Substitutions in a nanobody against a lytic cellulose monooxygenase

The target is a lytic cellulose monooxygenase (C4-dehydrogenating) from leotiomyceta.

Target sequence: MKSSALLPLLSSGVLAHYFFPNTVVNGVQSAEWEFIRETNNNPGAEPVEDLSSTFLRCFEKPGRPPSAVLPVTAGSTVGFTSSNSMGHPGPVLFYMARVPDGEDVTTWDPVGDVWFKIDQHGDLGGPYPAFETEMREISTTIPKTLPNGDYLLRAEHIGLHAYGTPQFYIACAQVEVSGGGNGTPGPLVAFPGEYSKEDPGLAVNIYAASQRYEYPGPEVWSG

Starting nanobody (VHH), numbered sequentially along the chain: QVQLVESGGGLVQAGGSLRLSCAASGFTFSRSPMWWYRQAPGKEREWVAAISPGGFATWYADSVKGRFTISRDNAKNTVYLQMNSLKPEDTAVYYCNVKKLGKNYGVVDYWGQGTQVTVSA

Here is the predicted structure of the unmutated complex.
């Protein structure tokens, strides 16, 4: 029999909720919501928990003020600051969606199979899921061969501290990519739609699991 | 820099007990999961036990379940392995381990020097 979690939900640091209001590029932190679509959980910081919700796309606040477009170079790192210490154990995932020609990145609604995964990390390996906590920033590198254009960059941290109730902390930056290449991003998936309650990386009790963590969603396209 | 120092190994008769300690420094111990591994002569290093950052969840390899107990004291930056009902097949060098995300988000393992446990028949 595997170990039992005695009190996995009791920690002064692990109950904090958060949102991602700032980008960081080359050590320069943006103003709040400058390049990130303001999320519906500002200021309450509640996660998305409903896998059928359209908030799984970008968690956008209805009626949000417009945000600007962040110029980025393929191969560069983009950070997302957290409003609070990220006390929940769980993976970090990044997706991008290409804004179709003729659409405005500042208003485009990313409906349909438009998302490809560019990064997933956080699991420390070993024979069971294990994660660091208390991060104040998550970041990713834009794939070097990504075609130039306008994209949404979706940052996601999934809190797995409450078995059966994964918590999704999501924000989308609006980016214009230059210096890229001729890559073919994929596989393409939809939010909502890609995640299910039965996914091994979502339906896991991280305090009792005896197998390696399996990230939800499609395989990573690394360019 | 990350440093792990194991102690408490030794020679013990089968059925006996030992308690291993691992003193940790150079990282935020209370926010990090911790592991014990062991390596018997001529064998690959194998996982033994693991403990969550808060110490509330523990995991064990099947070969030691019910006999070994991992614990931690976050105030002392120390992880422990209590080994009871020792068997000759428990003879190995025991290593404390921490895993951290590197700059590229790859996992970097840090190991102590190890402490020898020898269980005589």
């Amino acid at each position: 029999m595997k170990s039992s979690a005695l009190l996995p939900l009791l920690s002064s640091g692990v109950l904090a909720h958060y949102f991602f209001p700032n980008t960081v590029v080359n050590g320069v932190q943006s103003a709040e919501w400058e390049f990130i679509r303001e999320t519906n959980n500002n200021p309450g910081a509640e996660p998305v928990e409903d896998l059928s919700s359209t908030f799984l796309r970008c968690f956008e606040k209805p009626g949000r003020p417009p945000s600007a477009v962040l110029p980025v170079t393929a191969g560069s790192t983009v950070g997302f600051t957290s409003s609070n210490s990220m006390g929940h154990p769980g993976p970090v995932l990044f997706y991008m969606a290409r804004v179709p020609d003729g659409e405005d990145v500042t208003t485009w609604d990313p409906v349909g199979d438009v998302w490809f995964k560019i990064d997933q990390h956080g699991d420390l390996g070993g024979p069971y899921p294990a994660f660091e906590t208390e991060m104040r920033e998550i970041s990713t590198t834009i794939p070097k061969t990504l075609p130039n254009g306008d994209y949404l960059l979706r940052a996601e941290h999934i809190g797995l501290h409450a078995y059966g109730t994964p918590q999704f902390y999501i924000a989308c930056a609006q980016v214009e990519v230059s210096g890229g290449g001729n890559g073919t991003p994929g596989p393409l998936v939809a939010f909502p739609g890609e995640y299910s309650k039965e996914d091994p990386g979502l339906a896991v009790n991280i305090y009792a699991a005896s197998q390696r963590y399996e990230y939800p969603g499609p395989e990573v396209w690394s360019g | 820099q990350v440093q792990l120092v194991e102690s408490g190994g030794g020679l013990v008769q089968a059925g006996g007990s030992l308690r291993l300690s691992c003193a940790a420094s150079g990282f935020t111990f209370s926010r990090s999961p911790m592991w014990w591994y062991r390596q018997a002569p001529g064998k690959e290093r194998e996982w033994v036990a693991a403990i969550s950052p808060g110490g509330f969840a523990t995991w064990y390899a099947d070969s030691v379940k019910g006999r070994f107990t991992i614990s931690r004291d976050n105030a002392k930056n120390t992880v422990y392995l209590q080994m009871n009902s020792l068997k000759p097949e428990d003879t190995a060098v025991y290593y404390c381990n921490v895993k951290k995300l590197g700059k590229n988000y790859g996992v970097v393992d840090y190991w102590g020097q190890g402490t020898q446990v020898t269980v005589s028949a």

All structures and binding effects described here are computed predictions, not laboratory measurements.

1. Q: How does L101F, in the binder's CDR3, alter the interaction with the target? A: The predicted interaction is greatly diminished. In the starting design, L101 rests against target G122 and L124, whereas the variant cannot be placed on the target with confidence. A rigid aromatic ring may fit poorly where the smaller, branched leucine sits. The starting design remains the parent, the best design so far and the basis for the next variant.

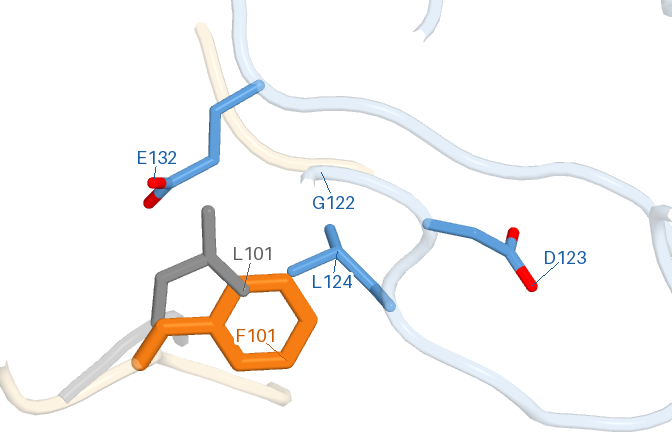
L101F is overlaid on the parent's pose near target G122, D123, L124 and E132, with the old side chain gray, the new one orange and target residues blue. Here and below, any dashes link polar atoms that lie close in one sampled model; the text follows the consensus of the predictions, so the two can differ.

2. Q: Would the F56W variant, altered in CDR2, bind more weakly than the parent, or more strongly? A: Probably neither; predicted binding is roughly equal. Neither phenylalanine nor tryptophan keeps a consistent contact with the target, so the larger ring apparently buries no useful extra surface. The parent keeps F56.

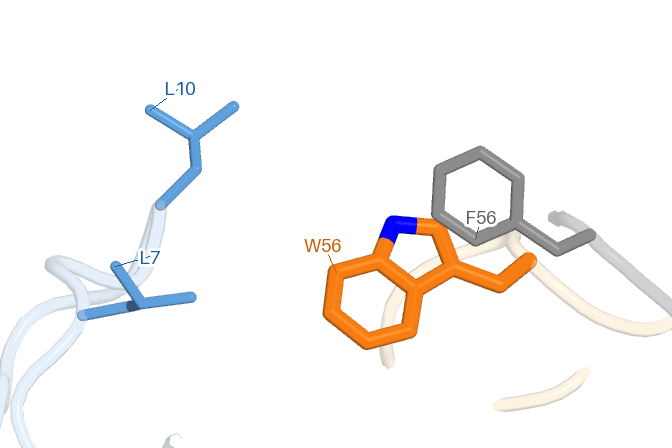
F56W is shown with target L7 and L10.

3. Q: What effect does F56R have on how well the binder recognises the target? A: Predicted recognition looks essentially the same. Like phenylalanine, arginine finds no lasting partner on the target, which may explain why trading a hydrophobic ring for a positive charge matters so little. The substitution is not carried forward.

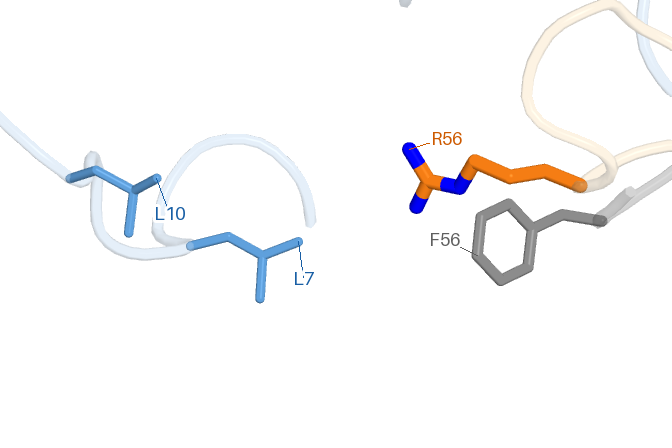
F56R is shown with target L7 and L10.

4. Q: Does binding rise after F56L? A: No, it is expected to stay flat. Leucine grazes target A5, where phenylalanine has no regular contact. With aromatic, charged and aliphatic side chains faring alike, binder position 56 seems to contribute little in this parent, which is retained.

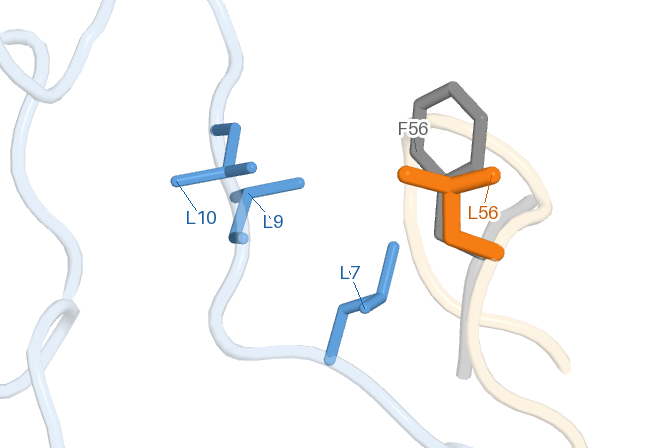
F56L is shown with target L7, L9 and L10.

5. Q: Does L101K make this binder stickier to the target? A: No, it is predicted to be far less sticky. The parent's CDR3 leucine lies against target G122 and L124, but with lysine no reliable binding arrangement emerges. Burying a charge against this nonpolar patch would plausibly be costly. L101 stays.

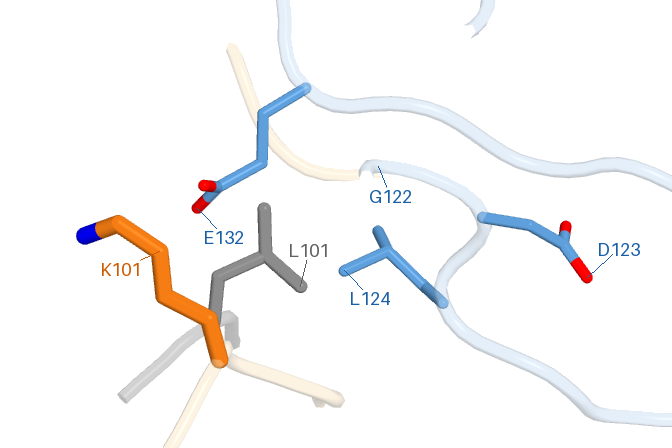
L101K is overlaid on the parent's pose beside target G122, D123, L124 and E132.

6. Q: Does L101R improve complementarity at the interface? A: No, predicted binding worsens sharply. Leucine's packing with target G122 and L124 again gives way to an uncertain placement, even though acidic target residues lie nearby. Since phenylalanine, lysine and arginine all fare badly, the site probably needs a compact shape as well as hydrophobicity. The parent is unchanged.

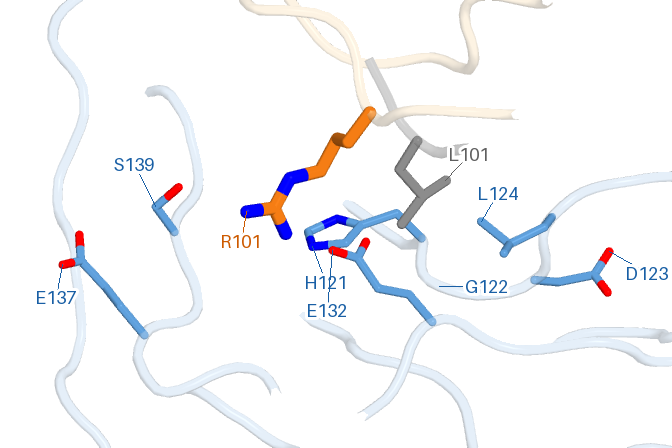
L101R is shown with target residues including G122, D123, L124, E132 and E137.

7. Q: How does Y105F, in CDR3, alter the interaction between binder and target? A: The modelled interaction is enhanced. Binder Y105 sits against target H121 and S139 and hydrogen-bonds to the backbone and side chain of S139. Phenylalanine keeps the packing without those bonds. One interpretation is that the ring does the useful work, while the hydroxyl's bonds do not repay the cost of removing it from water. This variant becomes the parent.

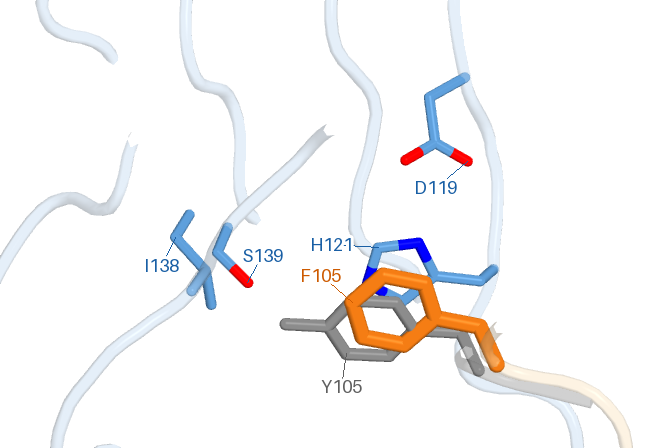
Y105F is shown with target D119, H121, I138 and S139.

8. Q: Would the W59S variant, altered in CDR2, bind more weakly than the parent, or more strongly? A: Much more weakly, according to the prediction. Binder W59 nestles against target Y128 and Y207, and with serine the binder has no dependable position on the target. A small polar side chain presumably cannot replace the broad surface that the indole offers these tyrosines. W59 is kept.

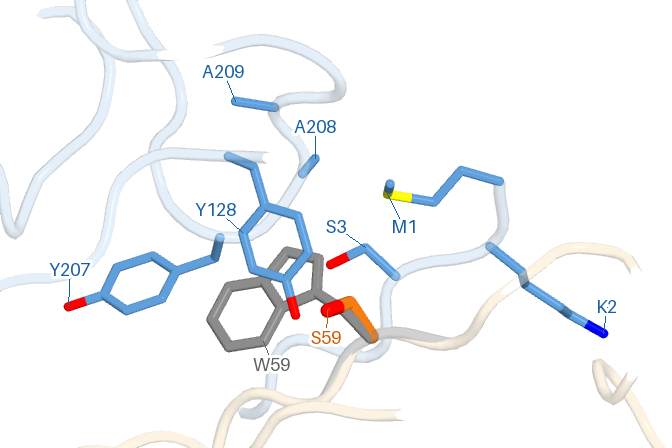
W59S is overlaid on the parent's pose with target residues including Y128, Y207, A208 and A209.

9. Q: How should we expect P53L, in CDR2, to affect recognition of the target? A: Predicted recognition suffers severely. Binder P53 only brushes target F131 and T133, yet the leucine variant yields no trustworthy complex. Such light contacts do not explain the loss; proline may hold the loop in shape, or leucine may lack room. The parent keeps P53.

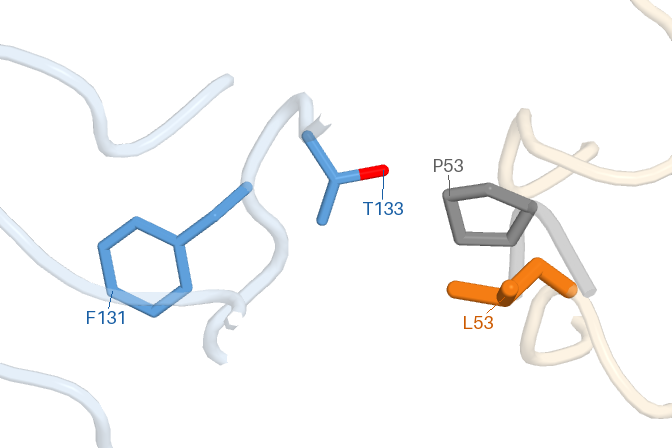
P53L is shown with target F131 and T133.

10. Q: Does binding rise after P33S, in CDR1? A: No, computed binding stays about level. Binder P33 fits against target L124, A130 and F131, while serine merely skims A130. The binder also shifts, with its W59 gaining a hydrogen bond to the backbone of target A209 and its L101 meeting target E132. These gains may offset the lost packing. The substitution is not adopted.

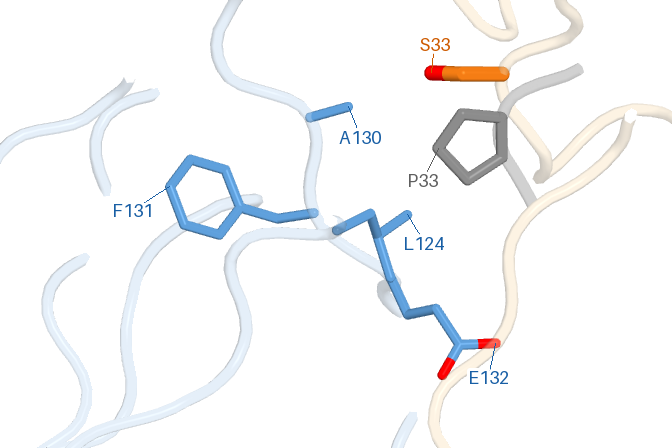
P33S is shown with target L124, A130, F131 and E132.

11. Q: Does S52N, in CDR2, make the binder stickier? A: Yes, it is predicted to be far stickier. Binder S52 has no persistent target contact, and asparagine only lightly meets target Y207. Hydrogen bonds appear elsewhere, however: binder S32 with target E132, binder W35 with the backbone of target G126, and binder W59 with the backbone of target A209. The benefit therefore seems indirect, perhaps from asparagine settling CDR2 so that the whole face seats better. This variant, which also carries Y105F, becomes the parent.

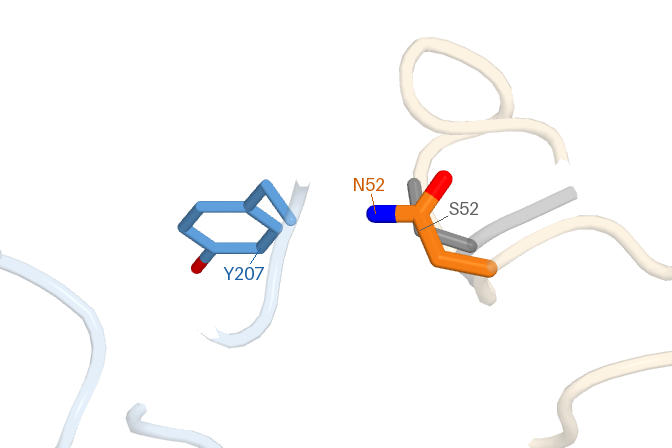
S52N is shown with target Y207.

12. Q: Does W59V improve complementarity with the target? A: No, modelled binding becomes much worse. Valine still contacts target Y128 but loses tryptophan's packing with Y207 and its hydrogen bond to the A209 backbone. The bonds from binder S32 to target E132 and from binder W35 to target G126 also vanish. Together with W59S, this suggests that the position needs tryptophan's reach, and that hydrophobicity alone is insufficient. The parent stands.

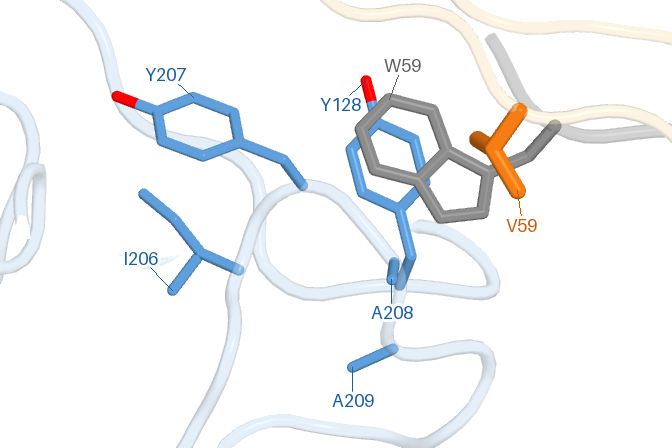
W59V is shown with target Y128 and I206 through A209.

13. Q: How does V108I, in CDR3, alter the interaction? A: It leaves the predicted interaction essentially unaltered. Neither valine nor isoleucine engages the target consistently, so the added carbon probably has nothing to bury itself against. The parent keeps V108.

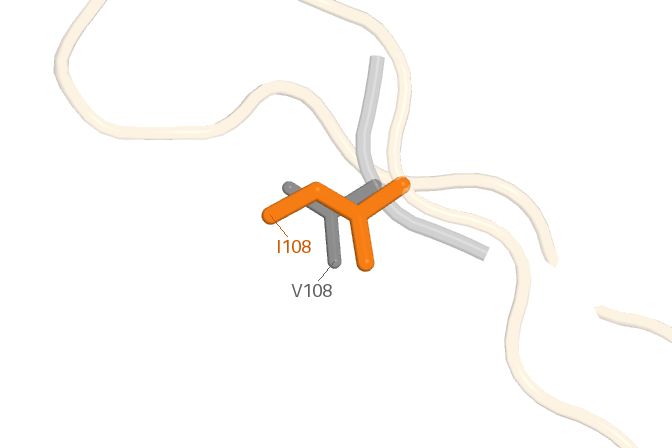
V108I is shown with no target residue close enough to be drawn.

14. Q: Would the R31G variant, altered in CDR1, bind more weakly than the parent, or more strongly? A: More strongly, the prediction indicates. Binder R31 leans on target T133 and E134, and its backbone hydrogen-bonds to that of T133. Glycine gives up the packing but keeps the bond, which needs no side chain. Target E134 now contacts binder T28 and hydrogen-bonds to binder S30, although the bond from binder S32 to target E132 is lost. Less bulk or more backbone freedom may let the loop approach E134 differently. This variant becomes the parent.

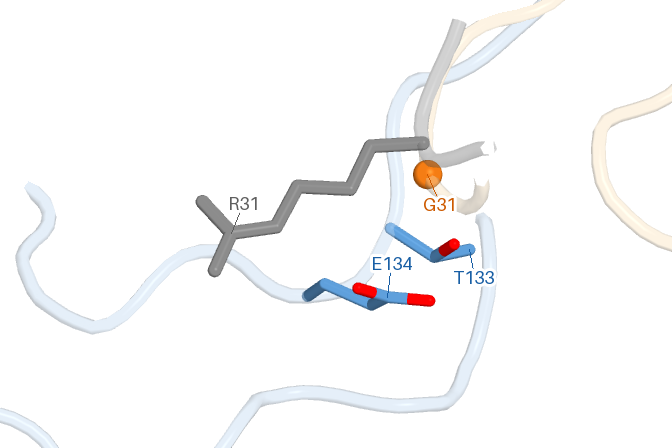
R31G is shown with target T133 and E134.

15. Q: What does G31Q do to the binder's recognition of the target? A: Predicted recognition suffers. Glutamine preserves the backbone bond to target T133 and restores packing with T133 and E134, but binder T28 and S30 lose their contacts with E134. This echoes arginine, suggesting that a long side chain here displaces more useful interactions made by its neighbours. G31 is retained.

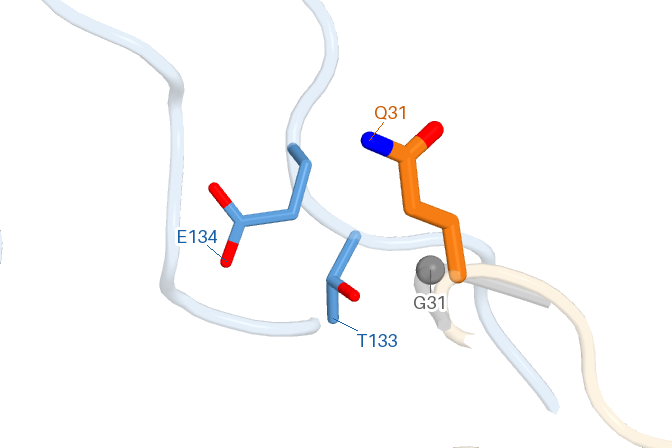
G31Q is shown with target T133 and E134.

The best design overall carries R31G/S52N/Y105F. It is predicted to bind far better than the starting nanobody, and its interface is modelled with confidence.

Final sequence: QVQLVESGGGLVQAGGSLRLSCAASGFTFSGSPMWWYRQAPGKEREWVAAINPGGFATWYADSVKGRFTISRDNAKNTVYLQMNSLKPEDTAVYYCNVKKLGKNFGVVDYWGQGTQVTVSA

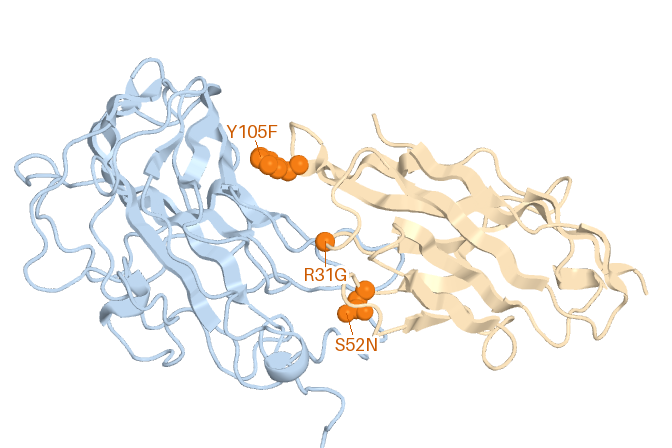
The final complex shows the target in pale blue and the binder in pale orange, with R31G/S52N/Y105F as orange spheres.

Against this largely loop-built site, the predictions favor hydrophobic and aromatic packing supported by hydrogen bonds to the target's backbone. Target L124 is surrounded by binder P33, W35, K99, L101 and V107. Binder W59 spans target Y128 and Y207 and bonds to the A209 backbone, flanked by binder W47, F56 and A57. Binder K100 adds a salt bridge to target E132. Of these binder residues, only P33, F56, W59 and L101 are varied, so the importance of the others is inferred from contacts alone.

On the binder, the predictions favor a compact aliphatic leucine at 101, a broad tryptophan ring at 59, proline at 53, asparagine over serine at 52, and phenylalanine over tyrosine at 105. At 31 they favor glycine, with T28 and S30 engaging target E134. They argue against aromatic or positively charged side chains at 101, small ones at 59, leucine at 53 and long ones at 31, while the substitutions tried at 33, 56 and 108 make little predicted difference.